Designing a nanobody against a Halomicrobium cupin domain protein

The starting design was a nanobody (VHH) set against loops and strands of its target, a cupin domain-containing protein from Halomicrobium.

Target sequence: MSEPLVRSASEIEYETVDAAEGLEKGVLLNEDHGAPNVAIRRFTLAAGGEVPRHTNEIEHEQHVLAGEYTVGIEGEEYEVEAGDSIHVPAGATHWYENDGDERAAFLCAVPTGDDSIELVDDE

Starting design: EVQLVESGGGLVQTGDSLRLSCAASGSISSNSARAWFRQAPGKQRELVARVFSSGKSKYADFAKVRFTISRDTAKQTVYLQMSSLRPEDTAVYYCAVDYGGREYWGQGTQVTVSS

Predicted starting complex, target first:
Amino acid sequence: MSEPLVRSASEIEYETVDAAEGLEKGVLLNEDHGAPNVAIRRFTLAAGGEVPRHTNEIEHEQHVLAGEYTVGIEGEEYEVEAGDSIHVPAGATHWYENDGDERAAFLCAVPTGDDSIELVDDE
Amino acid sequence: EVQLVESGGGLVQTGDSLRLSCAASGSISSNSARAWFRQAPGKQRELVARVFSSGKSKYADFAKVRFTISRDTAKQTVYLQMSSLRPEDTAVYYCAVDYGGREYWGQGTQVTVSS
């Protein structure tokens, strides 16, 4: 049985996501913290930042915490802002672009396990 | 613990060039993205340019032709070369860094362009 855990915001370590421009990832809770089924991450996307087209084998459930940006999913574009929620189906090609003047942030909930990224060429 | 210090602002004439500098100190990654923003009186702060860890840069439309962002990673310093300055460029210019899931800001440096 995993133990109850509360992590303060200051304990979260963020890392730059090399495949993207201006994206940082902070793992809030996952298997390492005793969460067996769901991992929660917080991402920040700098003003002017972008995440190229890619796929994941697992679904991603997202909630926008701050700012606004464009998300592309399977050829459709969506303008999202704080308070919006996004479902990215498993295997769907998606990308993000923050062309605004403010940093954006979103939560991302995924099943625990391997969330490998496959980059997709524009052609 | 991150500190950013801008310098190089001042009063110049229309058509002049000016180079802003921003030195970072404290515990930050040398690969953190760096940016310049500006805020004119009565307006919202706006992105001028950003240089990413990859070395790629992004510019606001008004800056694409006249301004160049660059960085010296060894000195943890980011620069903004501004040319062909116009009165509309009058603003406080701020540097910013994204580190540790947060955005840090300098105090700003005033640029004033007389007609």

All structures and binding effects described here were computed, not measured. Numbering is sequential along each chain and follows no antibody scheme.

In the binder's CDR2, Phe52 lay across target Glu21, Gly22, Gly48 and Gly49, with Arg50, Ser54, Lys56 and Lys58 making polar contacts nearby. CDR3 reached target Glu24 and Arg103, largely through its backbone. Framework residue Leu47 rested on target Ala47 and made a backbone hydrogen bond to target Asp101.

1. The first variant put alanine in place of Ser54 and threonine in place of Gly100. The serine had hydrogen-bonded to target Glu21, and the glycine backbone to target Glu24. Predicted binding was much weaker, and the starting design was retained. No reliable pose emerged. Alanine lacks serine's hydroxyl and threonine restricts the backbone, so either could have contributed.

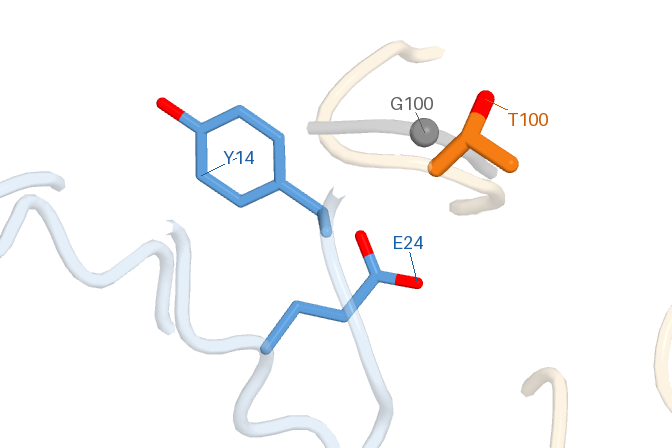
Threonine in place of Gly100 near target Tyr14 and Glu24, with the old residue gray, the new one orange and the target's residues blue. Each close-up shows one of several predicted models, with close polar atoms joined by dashes; the text follows the consensus of the predictions, so the two can differ.

2. Next came tryptophan in place of Phe52 and arginine in place of Lys56. The phenyl ring had covered the target's glycine-rich patch, and the lysine had formed a salt bridge with target Glu21. The result was much weaker predicted binding, with no dependable placement. Arginine keeps the charge, but either larger side chain may have fitted poorly so close to the target's backbone.

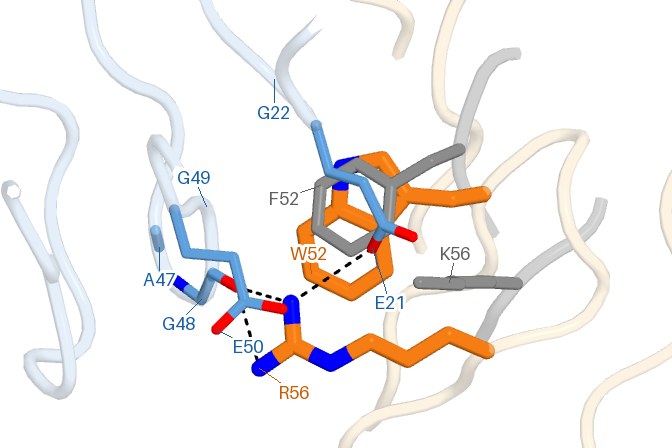
Tryptophan in place of Phe52 and arginine in place of Lys56, with target Glu21, Gly22 and Ala47 through Glu50.

3. Isoleucine in place of Ser53 was paired with valine in place of Gly101. The serine had grazed target Thr16, while the glycine backbone had hydrogen-bonded to target Glu24 and Arg103. Predicted binding became far weaker, and the pose was uncertain. A branched side chain may have crowded either loop.

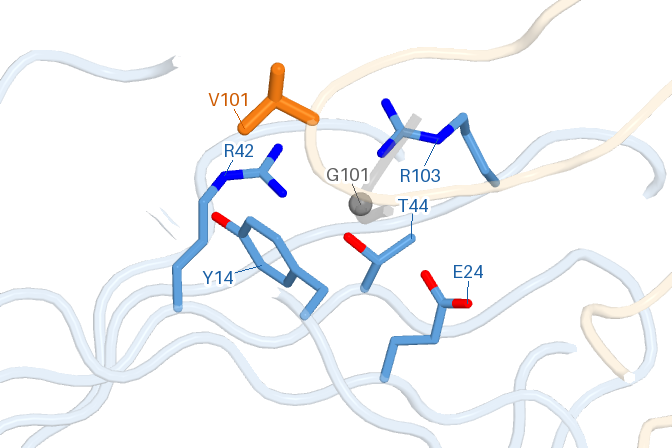
Valine in place of Gly101, among target Tyr14, Glu24, Arg42, Thr44 and Arg103.

4. In CDR1, proline went in place of both Ser29 and Ser32, neither of which had consistently touched the target. Predicted binding was stronger, and both prolines were carried forward. They made no lasting contact either, so contacts do not explain the gain. Proline limits backbone motion and may have steadied the loop.

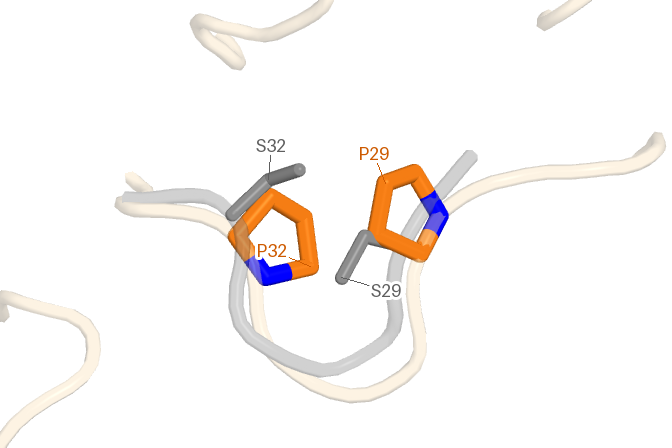
Prolines in place of Ser29 and Ser32, with no target residue close enough to draw.

5. This variant had tryptophan in place of Tyr99 and arginine in place of Gly100. The tyrosine had brushed target Glu24, to which the glycine backbone had hydrogen-bonded. Predicted binding was weaker than for the best design so far. Tryptophan still only brushed that glutamate, and arginine lightly touched it and target Tyr14. The pair apparently gave up a hydrogen bond without gaining useful packing.

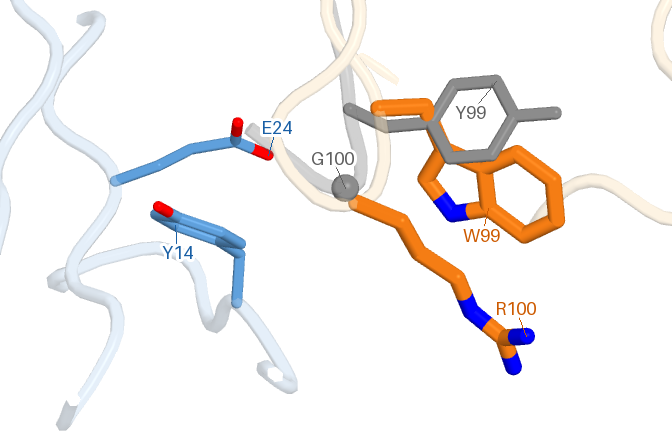
Arginine in place of Gly100 and tryptophan in place of Tyr99, near target Tyr14 and Glu24.

6. Tryptophan in place of Tyr99 returned, now with glycine in place of Arg102. Both old residues had skimmed target Glu24, and the arginine also target Arg103. Much weaker predicted binding followed. Tryptophan kept its faint contact, and glycine grazed only target Arg103. Binder Gly101 gained a backbone hydrogen bond to target Arg42, but binder Leu47 came off target Ala47, suggesting an unfavorable shift of the whole nanobody.

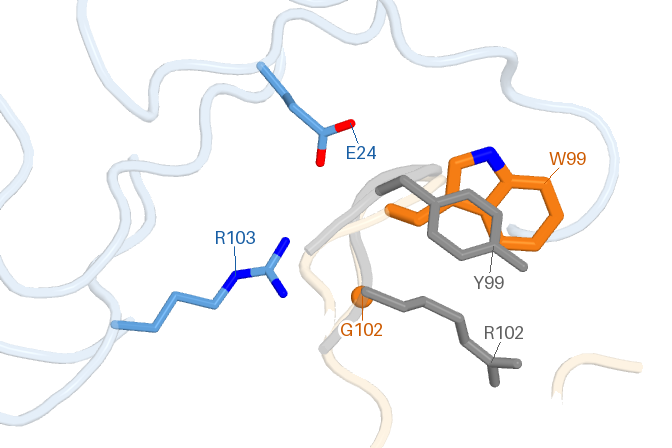
Glycine in place of Arg102 and tryptophan in place of Tyr99, beside target Glu24 and Arg103.

7. Serine in place of Arg50 came with alanine in place of Gly101. The arginine had rested on target Ala46 and hydrogen-bonded to the backbone of target Ala47, while the glycine had bonded to target Glu24 and Arg103. Predicted binding was about unchanged, and neither substitution was kept. Serine preserved the bond to Ala47, but alanine only brushed target Tyr14, Arg42 and Arg103. Binder Phe37 left target Ala47, and binder Gly100 lost its hydrogen bond. New CDR1 contacts may have compensated: Ser30 met target Glu15 and Glu24, and the Asn31 backbone bonded to target Thr16.

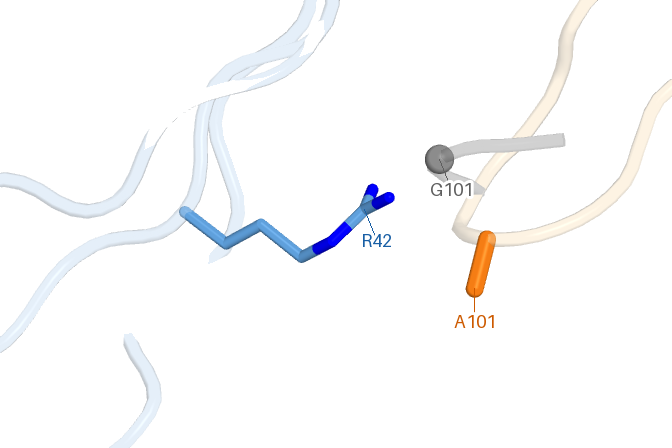
Alanine in place of Gly101 near target Arg42, with the old binder laid onto the new pose.

8. The next substitutions were tyrosine in place of Phe52, on the target's glycine-rich patch, and tryptophan in place of Gly100, whose backbone had bonded to target Glu24. Binding was predicted to be far weaker, and no pose could be trusted. The added hydroxyl, the bulky indole or both may have disturbed a close fit.

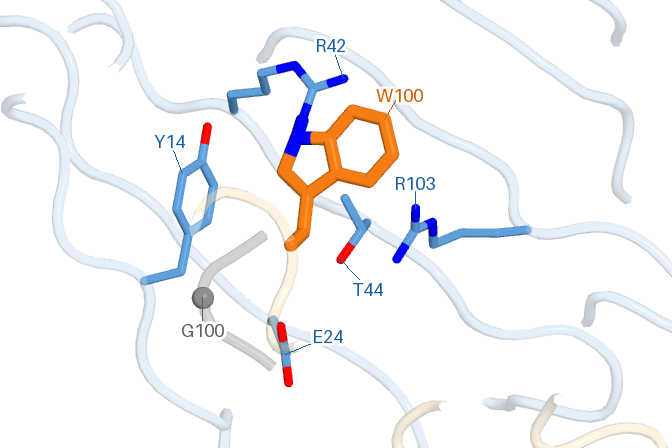
Tryptophan in place of Gly100, with target Tyr14, Glu24, Arg42, Thr44 and Arg103.

9. Leucine in place of Phe52 was combined with lysine in place of Tyr99. The phenylalanine had covered the same patch, and the tyrosine had just reached target Glu24. This pair also gave much weaker predicted binding, without a settled pose. Leucine may cover exposed backbone less well than a flat ring, though the lysine's effect could not be separated.

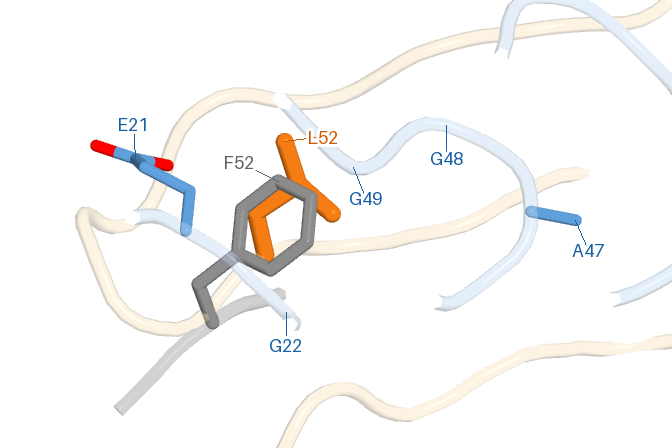
Leucine in place of Phe52, beside target Glu21, Gly22, Ala47, Gly48 and Gly49.

10. Glycine went in place of Ser54, and threonine in place of Asp98. The serine had hydrogen-bonded to target Glu21, and the aspartate had lightly touched target Glu24 and Ala46. Predicted binding was far weaker, and the binder could not be placed reliably. Loss of the serine hydroxyl was one plausible cause, and a disturbed CDR3 base another.

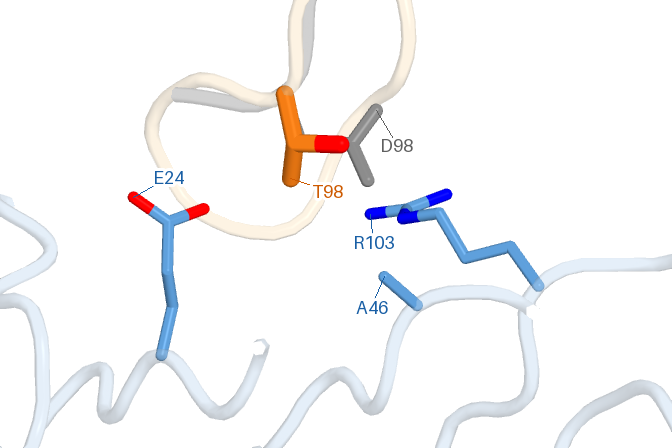
Threonine in place of Asp98 near target Glu24, Ala46 and Arg103, with the variant laid onto the earlier design's pose.

11. Phenylalanine in place of Tyr99 accompanied serine in place of Gly101. The tyrosine had grazed target Glu24, and the glycine backbone had bonded to it and target Arg103. The prediction was for much weaker binding, with no clear pose. A side chain at position 101 may hinder those bonds, which alanine had also lost.

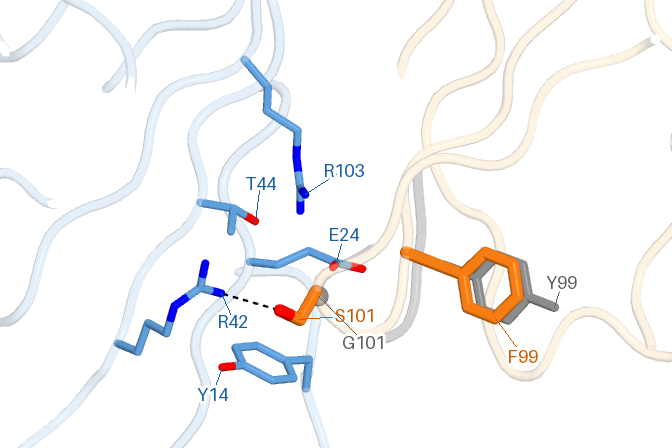
Serine in place of Gly101 and phenylalanine in place of Tyr99, among target Tyr14, Glu24, Arg42, Thr44 and Arg103.

12. This variant carried aspartate in place of Ala33, which had no regular target contact, and arginine in place of Gly100, a backbone partner of target Glu24. Predicted binding was stronger, making it the best design so far. Aspartate just reached target Gly22, and arginine brushed target Tyr14 and Glu24, contacts too faint to explain the gain. A positive charge may suit the nearby glutamate, but the same arginine had appeared in the weaker variant 5, so the accompanying substitution seemed to matter.

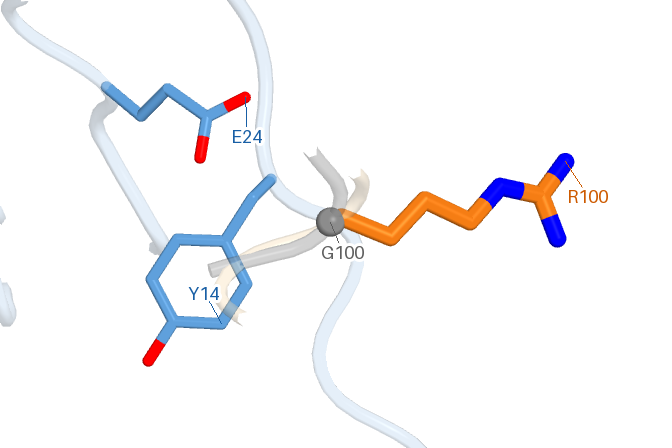
Arginine in place of Gly100, near target Tyr14 and Glu24.

13. Leucine in place of Arg50 was tried with glycine in place of Ser54. The arginine had engaged target Ala46 and the backbone of Ala47, and the serine target Glu21. Predicted binding turned much weaker, and the pose was unresolved. Neither replacement can form a side-chain hydrogen bond, which may have loosened CDR2's hold.

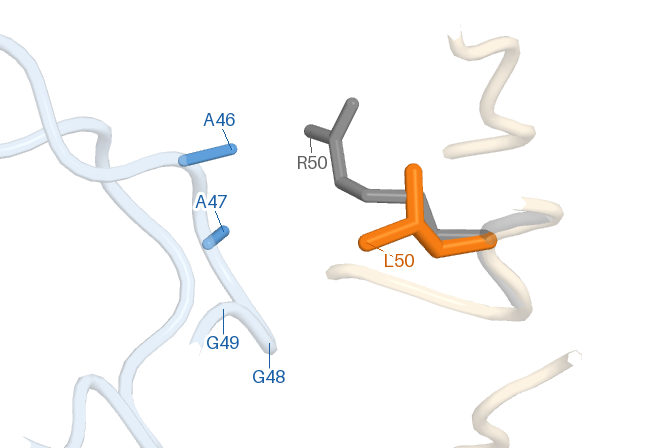
Leucine in place of Arg50 near target Ala46 through Gly49, with the variant laid onto the earlier design's pose.

14. Asparagine went in place of Lys58, and glutamate in place of Arg102. The lysine had lain against target Gly48 and formed a salt bridge with target Asp99, while the arginine had grazed target Arg103. Weaker predicted binding resulted. Asparagine stayed against Gly48 and hydrogen-bonded to its backbone, glutamate still only grazed Arg103, and binder Glu46 met target Asp101. However, the salt bridge at position 58 vanished, as did that between binder Lys56 and target Glu21. Making the binder more negative probably suited this acidic surface poorly.

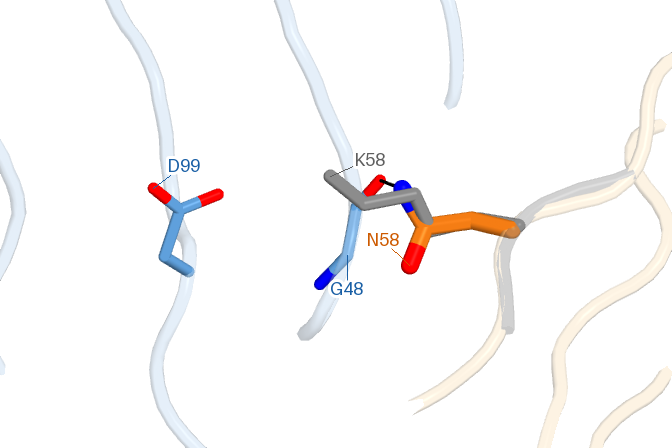
Asparagine in place of Lys58, beside target Gly48 and Asp99.

15. Tyrosine in place of Phe52 was paired with histidine in place of Ser53. The phenyl ring had covered the target's glycine-rich patch, and the serine had skimmed target Thr16. Predicted binding was far weaker. Tyrosine stayed on target Glu21 and Gly22 but traded packing against target Gly48 and Gly49 for a hydrogen bond to the Gly48 backbone. Histidine lay against target Thr16 and bonded to the backbone of target Asp18. These new bonds may have displaced the binder, since its Leu47 packing and Lys56 salt bridge were both lost.

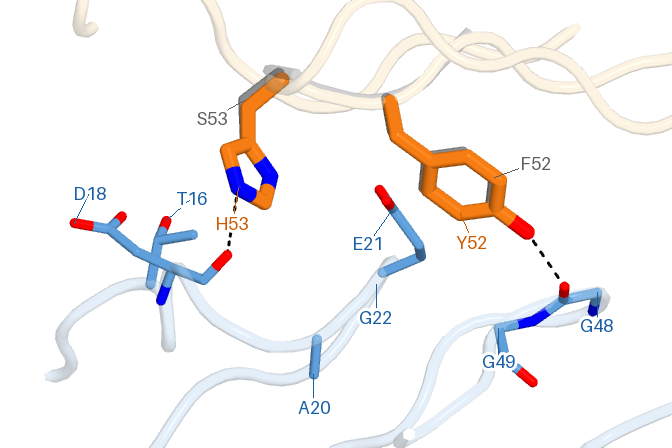
Tyrosine in place of Phe52 and histidine in place of Ser53, with target residues including Thr16, Asp18, Glu21, Gly22 and Gly48.

16. Glutamate in place of Asp33 came with glycine in place of Arg102. The old residues had lightly touched target Gly22 and Arg103, respectively. Predicted binding grew stronger, and both substitutions were kept. Glutamate made no persistent contact, and glycine only brushed target Glu24 and Arg103. Removing a positive charge near that target arginine might have helped, but the same glycine had appeared in the much weaker variant 6, so it cannot be credited alone.

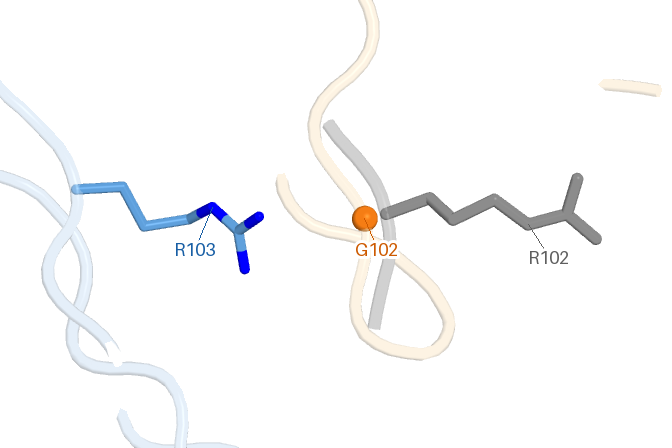
Glycine in place of Arg102, beside target Arg103.

Variant 16 was the best overall, carrying Pro29, Pro32, Glu33, Arg100 and Gly102. Its predicted binding was much stronger than that of the starting design, and its interface was modelled with confidence.

Final design: EVQLVESGGGLVQTGDSLRLSCAASGSIPSNPERAWFRQAPGKQRELVARVFSSGKSKYADFAKVRFTISRDTAKQTVYLQMSSLRPEDTAVYYCAVDYRGGEYWGQGTQVTVSS

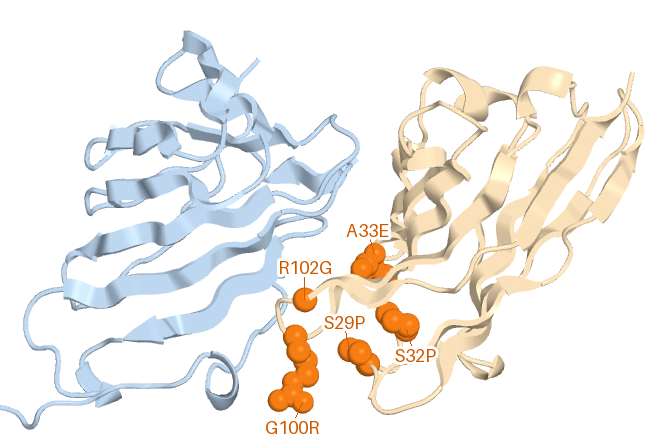
The final complex, with the target pale blue, the binder pale orange and the side chains that differ from the start as orange spheres.

For this target, the predictions favored keeping the CDR2 contacts intact. That meant a flat phenyl ring at binder position 52 over the target's glycines, a small hydrogen-bond donor at 54 for target Glu21, and lysines at 56 and 58 for target Glu21 and Asp99. Position 50 suited a donor to the backbone of target Ala47, the residue against which framework Phe37 and Leu47 packed.

In CDR3, the favored design used the backbones of Arg100 and Gly101 to hydrogen-bond to target Glu24, while binder Gly101 and Glu103 also engaged target Arg103. Variants that replaced Phe52, Ser54 or Tyr99, or put anything larger than alanine at 101, all had weaker predicted binding, although substitutions always came in pairs. The predictions favored avoiding those changes, along with new hydrogen bonds gained at the cost of packing or salt bridges. Every predicted gain included a substitution in CDR1, at a position with little or no target contact.